# Reading an antibody interface on a ComEA family protein

## The starting design

The starting design is an antibody Fv directed at a ComEA family DNA-binding protein from Motilimonas. All structures and binding effects here are computed predictions, with no experimental measurement behind them.

Target: MKLRTFIAASLFAVTSMSQVALAADTATDTGATQEITAVSQQVININTATEGELTKIKGVGEKKSKAIIAYRKEIGQFKNVDQLLEVDGIGQSILDNNKDLLAVK

Starting Fv: VH: QVQLVQSGAEVKKPGSSVKVSCKTSGGTFDLFAINWVRQAPGQGPEWMGRVAPVDGTTNYAQKFQGRITITADKSTSTAYMELSSLTSEDTAIYYCARSPIGVRSNAFHYWGQGTLVTVSS VL: QSVLTQPPSASGTPGQRVTISCSGSSSNIGGGYVNWYQHLPGTAPKLLMSSGGYRSSGVPARFSGSKSGTSASLAISGLRSEDEADYYCASWDSSLRETVFGGGTKLTVL

Folding the sequences together gives this model.
Amino acid sequence: MKLRTFIAASLFAVTSMSQVALAADTATDTGATQEITAVSQQVININTATEGELTKIKGVGEKKSKAIIAYRKEIGQFKNVDQLLEVDGIGQSILDNNKDLLAVK
Amino acid sequence: QVQLVQSGAEVKKPGSSVKVSCKTSGGTFDLFAINWVRQAPGQGPEWMGRVAPVDGTTNYAQKFQGRITITADKSTSTAYMELSSLTSEDTAIYYCARSPIGVRSNAFHYWGQGTLVTVSS
Amino acid sequence: QSVLTQPPSASGTPGQRVTISCSGSSSNIGGGYVNWYQHLPGTAPKLLMSSGGYRSSGVPARFSGSKSGTSASLAISGLRSEDEADYYCASWDSSLRETVFGGGTKLTVL
């Protein structure tokens, strides 16, 4: 499943990834498919997310999630998602692949 | 908040060693590296090396390789820098500074207050 | 002899704009990041600017940084007497695998 999108209503940050659809398969229409089989849109707020929630970002494992936490503690809070590029091993492709999943809110 | 508190000033004779401590508080010790930077009179700062307390991994500047040892004690949240074979050129203020592990900028947001080490006969 | 080159001094009068340069190489500033520190005698250094031009928390907006090629610049607009300090640039050097510093610039406010 490669689709995800936004607004974190009553959603919980769980695995995945991956799963913020952008473009793409908005053709999944009725709520039934979307509500159960379609990708639940879960937005990860990188300023409040736990280490475990951060590992749900595609391409971010335990090491990178710890680095995100460390950087967040140093700067106080992220002002934008692009600041994740400061983390070793997070490049533009990871950021682009997770663009609709991430927020600083 | 985050604090790095260093041991007090020292006066040493040439040929001896010095060990400076850096106790951290107010944060997670394992997520950060502790860096050591010195500044001699009339000189710019020099990075000496760092330790990652999480696994004890060190990285030493080539200039100090062979006479510097940097360690960390997780149970006391304290890092140590020991410099041996001192000469008068080692007279400087020695600082510890932390940086987040795995972040490219390597910026030092928090610093210790500095420890003056004077090497004279 | 510092790896990064800075002018040893700079000066200006209150209200003026002053820039402090930092010259490096492709193994440090050119391929990476630059950080700026303010150092007042008797105190620990203070991070002013980090990579990407981000000002550290609490640093006035009149401080700004830029980078071009293997060089970087710190600008201080609206100069004030409290800006009198030593200023250092720093960068990770991928060839040495070390953090390298400039020799520092003593800023005098006339």
């Amino acid at each position: 499943m490669k689709l995800r999108t936004f607004i974190a209503a009553s959603l919980f940050a769980v695995t995945s990834m991956s799963q913020v659809a952008l473009a793409a398969d908005t053709a999944t229409d009725t709520g039934a498919t979307q509500e159960i089989t379609a990708v639940s849109q879960q937005v990860i707020n990188i300023n409040t997310a736990t280490e475990g929630e951060l590992t749900k970002i595609k391409g971010v494992g335990e090491k990178k999630s710890k680095a995100i936490i460390a950087y967040r503690k140093e700067i106080g809070q992220f002002k934008n998602v692009d600041q994740l590029l400061e983390v070793d091993g997070i490049g533009q492709s990871i950021l682009d692949n997770n663009k609709d999943l991430l927020a600083v809110k | 908040q985050v604090q790095l508190v260093q041991s007090g000033a020292e006066v040493k004779k040439p040929g001896s060693s010095v060990k400076v401590s850096c106790k951290t508080s107010g944060g997670t010790f394992d997520l950060f590296a502790i860096n050591w930077v010195r500044q001699a009179p009339g000189q710019g700062p020099e990075w000496m090396g760092r330790v990652a307390p999480v696994d004890g991994t060190t990285n030493y500047a080539q200039k100090f390789q062979g006479r510097i040892t940097i360690t960390a004690d997780k149970s006391t949240s304290t890092a140590y820098m020991e410099l041996s074979s001192l000469t008068s050129e080692d007279t400087a203020i020695y600082y510890c500074a932390r940086s987040p592990i795995g972040v490219r900028s390597n910026a030092f947001h928090y610093w210790g207050q500095g420890t003056l080490v004077t090497v004279s006969s | 002899q510092s790896v990064l080159t800075q002018p040893p001094s700079a000066s200006g009068t209150p209200g003026q704009r002053v820039t402090i340069s930092c010259s490096g190489s492709s193994s440090n500033i050119g391929g990476g990041y630059v950080n700026w520190y303010q150092h007042l005698p008797g105190t620990a250094p203070k991070l002013l600017m980090s990579s990407g031009g981000y000002r550290s928390s609490g640093v006035p907006a009149r401080f700004s940084g830029s980078k071009s090629g293997t060089s970087a610049s710190l600008a201080i607009s609206g100069l004030r007497s409290e800006d009198e300090a030593d200023y250092y640039c720093a960068s990770w050097d991928s060839s040495l695998r070390e953090t390298v510093f400039g020799g520092g610039t003593k800023l005098t406010v006339l």

H: and L: mark the antibody's heavy and light chains, each numbered sequentially; unprefixed residues belong to the target.

The Fv rests against a helix and reaches a nearby loop. On the helix, CDR-H1 residues H:L31 and H:F32 cover A70 and K73, while E74 forms a salt bridge with H:R98 and touches H:P100, H:H109 and H:Y110. Within CDR-H3, H:G102 and H:R104 make backbone hydrogen bonds to D88 and E86, respectively, and H:R104 also salt-bridges D88. In CDR-L2, L:S51 hydrogen-bonds to E86 and L:Y54 meets Q83.

Each variant is compared with the parent sequence, the best design up to that point.

## H:G102F, H:R104K and L:Y54I

Problem: How do these CDR-H3 and CDR-L2 mutations affect predicted binding?

Solution: Computed binding goes down sharply, and the parent sequence stays. H:F102 keeps its backbone bond and reaches A67, H:K104 loses the D88 salt bridge, and L:I54 adds contact with E86. Meanwhile H:F32 and H:P100 leave A70. A bulky ring replacing glycine may push the antibody off the helix, though no mutation is isolated.

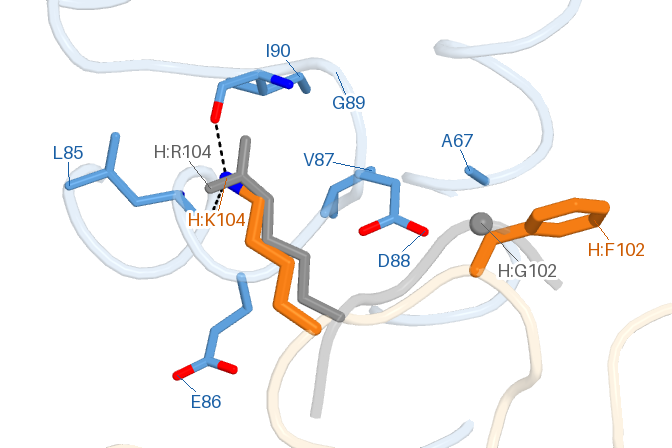
H:R104K and H:G102F near A67 and L85–I90, with old side chains gray, new ones orange and target residues blue. Each close-up shows one of several predicted models, with close polar atoms joined by dashes; only those that persist from model to model count as bonds in the text.

## H:F32I and H:R104G

Problem: What follows from smaller residues in CDR-H1 and CDR-H3?

Solution: The variant scores far below the parent sequence. H:I32 only grazes E74, where phenylalanine covered A70, K73 and E74. H:G104 retains backbone bonding but has no side chain to reach D88 or I90. The pose shifts, plausibly because both patches lose support.

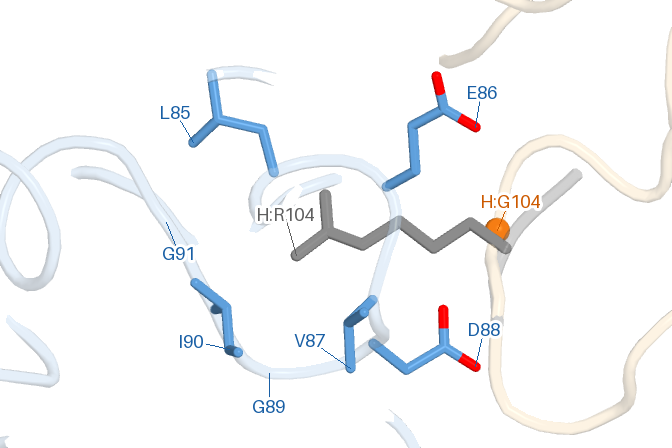
H:R104G beside target residues L85–G91.

## H:H109Y and L:Y54H

Problem: What happens when CDR-H3 gains a tyrosine and CDR-L2 loses one?

Solution: This variant is a better predicted binder and becomes the parent sequence. H:Y109 keeps the E74 contact and extends to I75, whose hydrophobic side chain may suit the larger ring. L:H54 gives up Q83 and merely brushes E86. The gain comes despite H:P100 leaving Y71 and H:R104 losing its D88 salt bridge, so that ion pair appears dispensable.

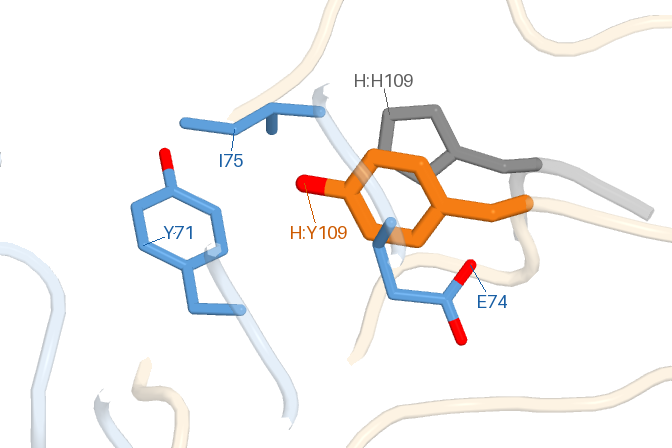
H:H109Y with Y71, E74 and I75.

## H:I101L and L:H54I

Problem: How do these aliphatic substitutions in CDR-H3 and CDR-L2 fare?

Solution: They are predicted to weaken binding greatly and are dropped. No reliable pose emerges. H:I101 and L:H54 only skimmed A67 and E86, respectively, so their contacts do not explain the loss.

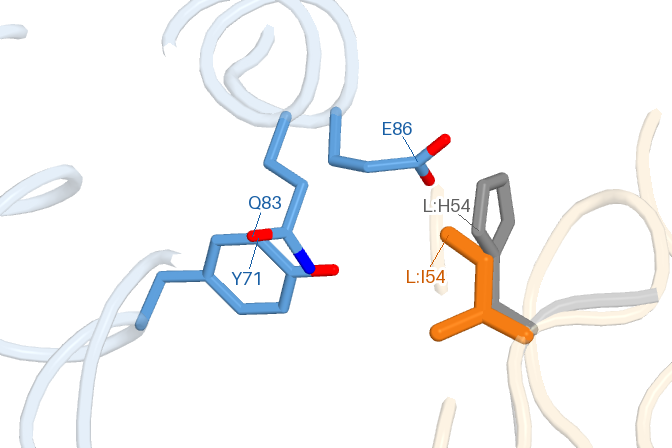
L:H54I near Y71, Q83 and E86, overlaid on the parent sequence's pose.

## H:T28N and H:F32Y

Problem: Does a more polar CDR-H1 change the prediction?

Solution: Computed binding is essentially unchanged, so the parent sequence stays. H:Y32 preserves the ring's contacts and adds a hydrogen bond to the A70 backbone, while H:N28 loses threonine's faint touch on K73. An added hydrogen bond need not bring a net gain.

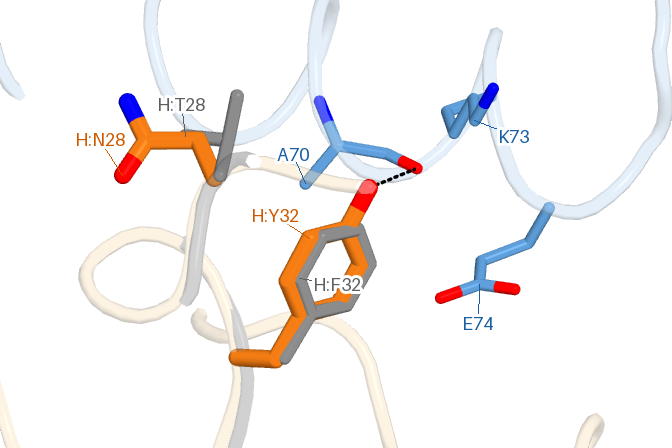
H:F32Y and H:T28N beside A70, K73 and E74.

## H:S105Y and H:Y109H

Problem: What if CDR-H3 gains tyrosine at one position and returns to histidine at another?

Solution: The result is a much poorer predicted binder, with no dependable pose. The mutations remove the ring that reached I75 and enlarge a serine that lay just beside E86. Histidine allowed a pose in the starting design, so crowding by H:Y105 may contribute.

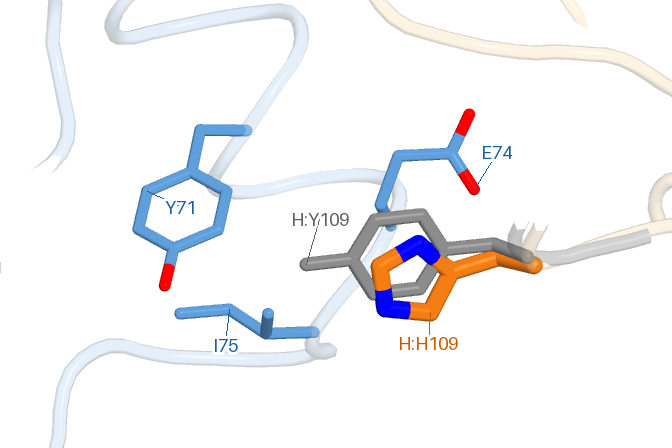
H:Y109H near Y71, E74 and I75, overlaid on the parent sequence's pose.

## H:R98Y, H:R104S and L:Y33I

Problem: What comes of replacing both these heavy-chain arginines and a CDR-L1 tyrosine?

Solution: Computed binding falls steeply, and the complex cannot be placed with confidence. Tyrosine cannot reproduce H:R98's salt bridge to E74, and serine is probably too short to reach the L85, V87 and I90 backbone as H:R104 did. L:Y33 had little contact with E86, making the arginines likelier causes.

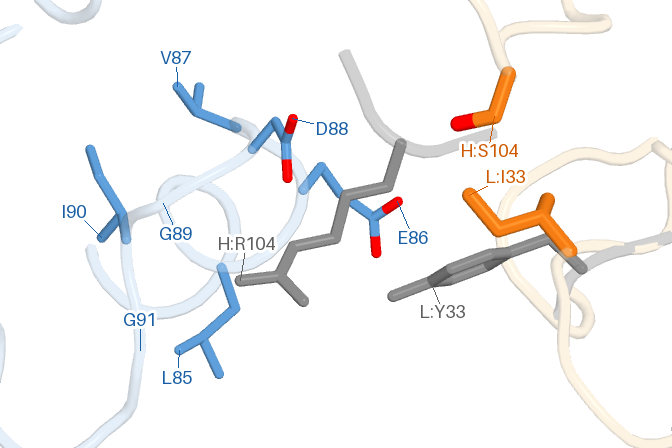
H:R104S and L:Y33I near L85–G91, overlaid on the parent sequence's pose.

## H:L31V, H:G102L and H:Y109V

Problem: How does the design respond to these branched residues in CDR-H1 and CDR-H3?

Solution: It scores far below the parent sequence and has no trustworthy pose. The valines shorten side chains that covered K66, I69, A70 and K73 (H:L31) and E74 and I75 (H:Y109). Leucine adds bulk where glycine's backbone bonded to D88. Any of these could matter.

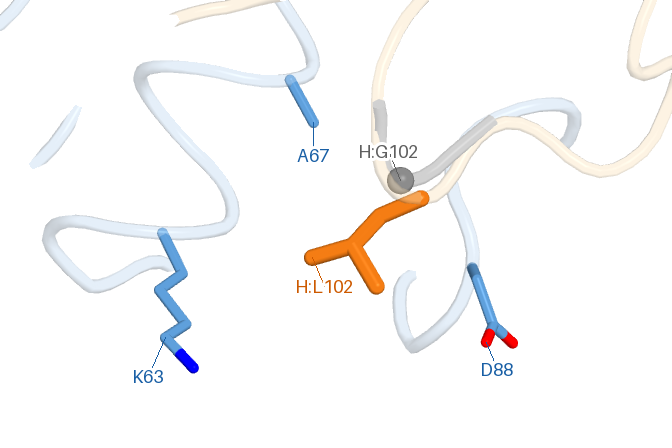
H:G102L with K63, A67 and D88.

## H:F32Y, H:R104K and L:H54I

Problem: What do these previously tried mutations do together?

Solution: The combination is predicted to bind more tightly and becomes the parent sequence. H:Y32 hydrogen-bonds to the A70 backbone, although it leaves K73. H:K104 keeps arginine's bonds to the L85 and E86 backbone, loses those to V87 and I90, and lies against E86, V87 and D88. L:I54 makes fuller contact with E86 than histidine did.

Credit cannot be divided, but the earlier losses involving H:K104 or L:I54 now point toward their partners, H:G102F and H:I101L.

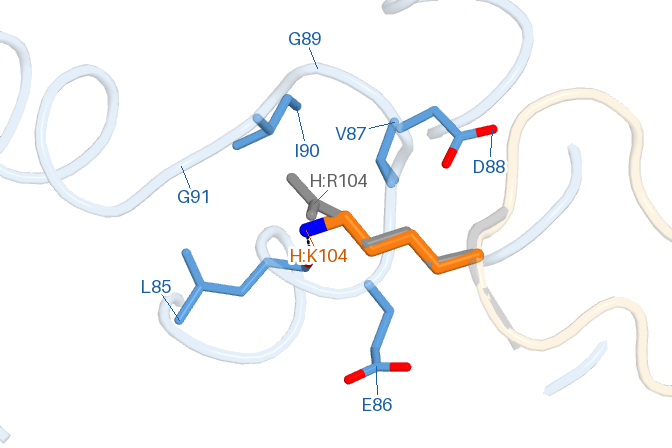
H:R104K beside L85–G91.

## H:R98Y and H:Y110L

Problem: What is the effect of changing both ends of CDR-H3?

Solution: The variant is predicted to bind far more weakly and is set aside. H:Y98 offers E74 a neutral hydrogen bond in place of a salt bridge, and H:L110 loses tyrosine's contact with that glutamate. Contacts with I69 and I75 and the H:Y32 hydrogen bond also disappear, suggesting that the hold on E74 steadies the wider interface.

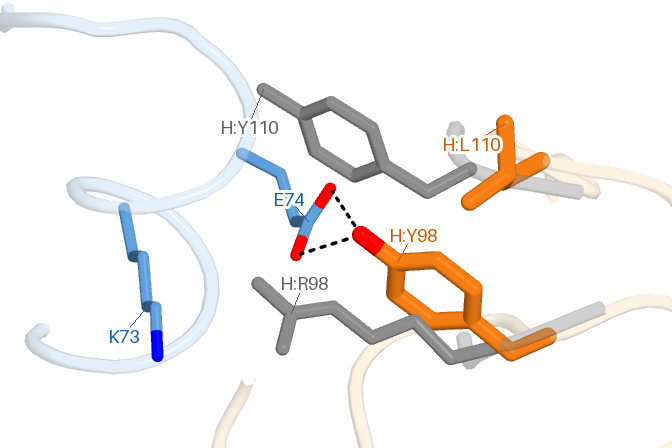
H:R98Y and H:Y110L with K73 and E74.

## H:Y32F and H:Y109H

Problem: What happens when these positions revert to their starting residues?

Solution: Computed binding goes down substantially, so both tyrosines stay. H:F32 regains K73 but lacks the hydroxyl that bonded to A70. H:H109 no longer reaches I75, and L:I54 loses E86. Since H:F32Y was part of a neutral variant earlier, H:Y109H may matter more.

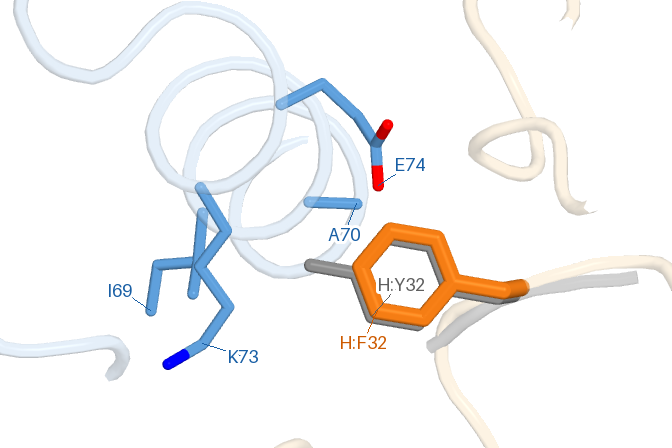
H:Y32F beside I69, A70, K73 and E74.

## H:L31Y and H:V54N

Problem: How do these polar replacements in CDR-H1 and CDR-H2 compare with the parent sequence?

Solution: The variant scores above it and takes its place. H:Y31 keeps leucine's contacts with K66 and I69 and adds a hydrogen bond to E51, a good partner for a hydroxyl. Neither H:V54 nor H:N54 consistently touches the target, so tyrosine is the likelier contributor.

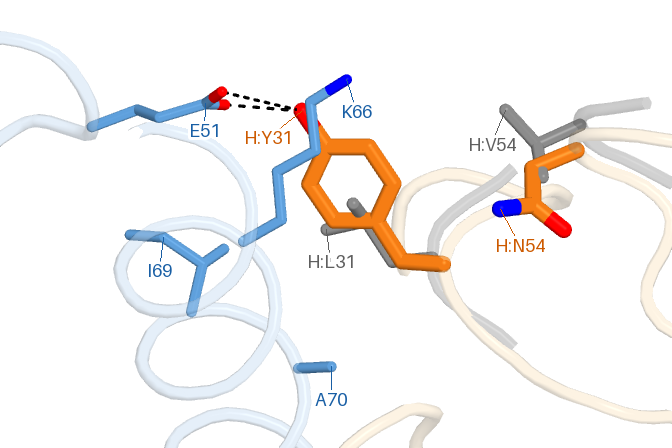
H:L31Y and H:V54N with E51, K66, I69 and A70.

## H:G102D and H:Y109W

Problem: What do an acid and a larger ring do in CDR-H3?

Solution: They are predicted to weaken binding severely, leaving the pose uncertain. Aspartate would put negative charge near D88, glycine's backbone partner, and tryptophan may fit poorly against E74 and I75. Neither explanation is tested alone.

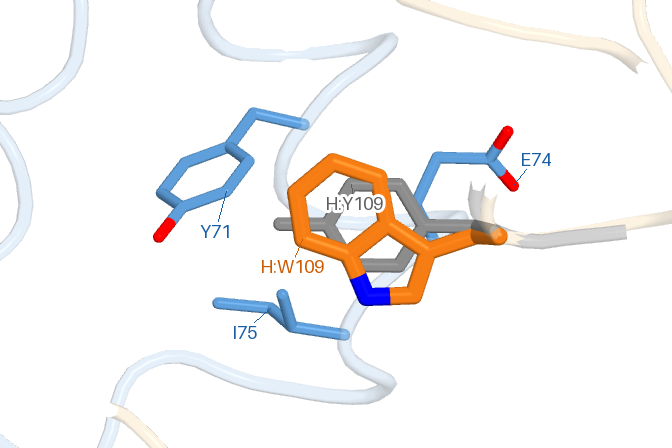
H:Y109W near Y71, E74 and I75, overlaid on the parent sequence's pose.

## H:R98K, H:S105D and L:I54L

Problem: How do two conservative swaps fare alongside a new aspartate?

Solution: This is a far poorer predicted binder, and the parent sequence stands. H:K98 loses the E74 salt bridge despite keeping its charge, so arginine's reach may matter. H:D105 grazes Y71 and the like-charged E86. L:L54 moves from E86 to I75, and H:Y31 loses E51 and I69.

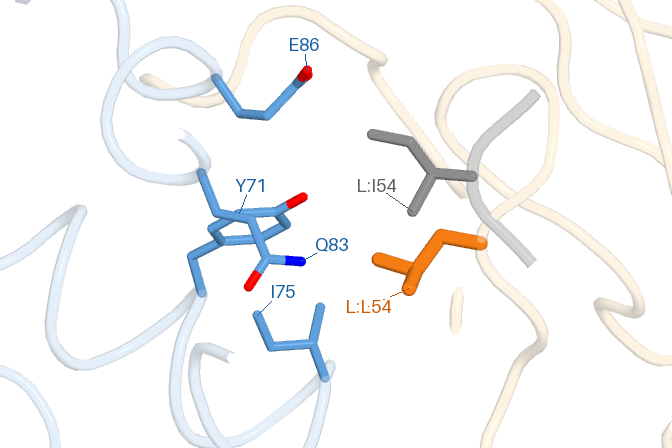
L:I54L with Y71, I75, Q83 and E86.

## H:K104Y and H:Y109T

Problem: What results from these hydroxyl-bearing replacements in CDR-H3?

Solution: The variant scores well below the parent sequence, by a large margin and without a credible pose. Tyrosine removes the positive, flexible side chain that bonded to the L85 and I90 backbone. Threonine is probably too short to span E74 and I75.

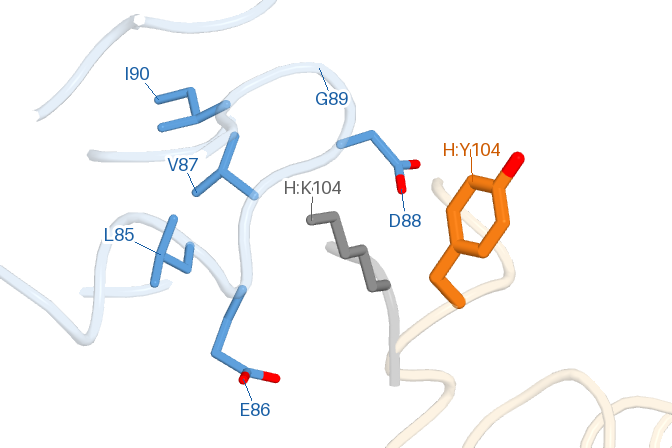
H:K104Y near L85–I90, overlaid on the parent sequence's pose.

## The final design

The best design carries H:L31Y, H:F32Y, H:V54N, H:R104K, H:H109Y and L:Y54I. It is a far better predicted binder than the start, with a confidently modelled interface.

Final Fv: VH: QVQLVQSGAEVKKPGSSVKVSCKTSGGTFDYYAINWVRQAPGQGPEWMGRVAPNDGTTNYAQKFQGRITITADKSTSTAYMELSSLTSEDTAIYYCARSPIGVKSNAFYYWGQGTLVTVSS VL: QSVLTQPPSASGTPGQRVTISCSGSSSNIGGGYVNWYQHLPGTAPKLLMSSGGIRSSGVPARFSGSKSGTSASLAISGLRSEDEADYYCASWDSSLRETVFGGGTKLTVL

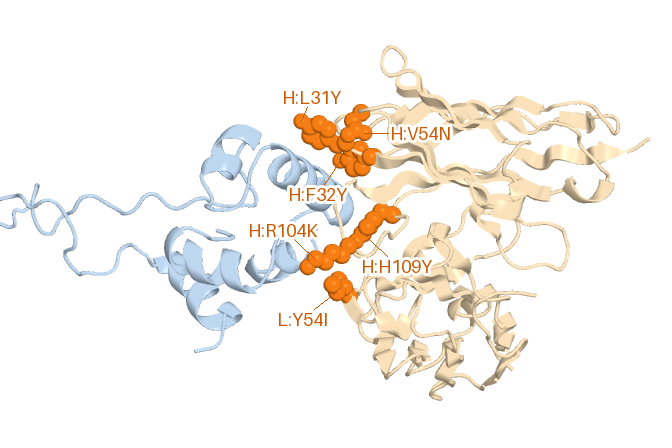
The whole final complex, with the target pale blue, the binder pale orange and side chains that differ from the start as orange spheres.

## What this target wants

Along the helix, the predictions favor H:R98 paired with E74, flanked by H:P100 and tyrosines. H:Y109 extends to I75, H:Y110 meets E74, and H:Y31 covers K66 and I69 while reaching E51. H:Y32 covers A70, K73 and E74; its hydrogen bond is absent from the final model, so the ring may matter more than the hydroxyl.

Around L85–I90, they favor glycine at H:102 for backbone pairing with D88, and a long, positive side chain at H:104, lysine or arginine, that donates hydrogen bonds to the target's backbone. H:V103, L:S51 and L:I54 surround E86.

The predictions disfavor replacing H:G102 or H:R98, shrinking the ring at H:32, losing the charge at H:104, putting bulk or acid at H:105, and exchanging H:Y109 for the other residues tried. Every variant combines mutations, so these single-position preferences remain inferences.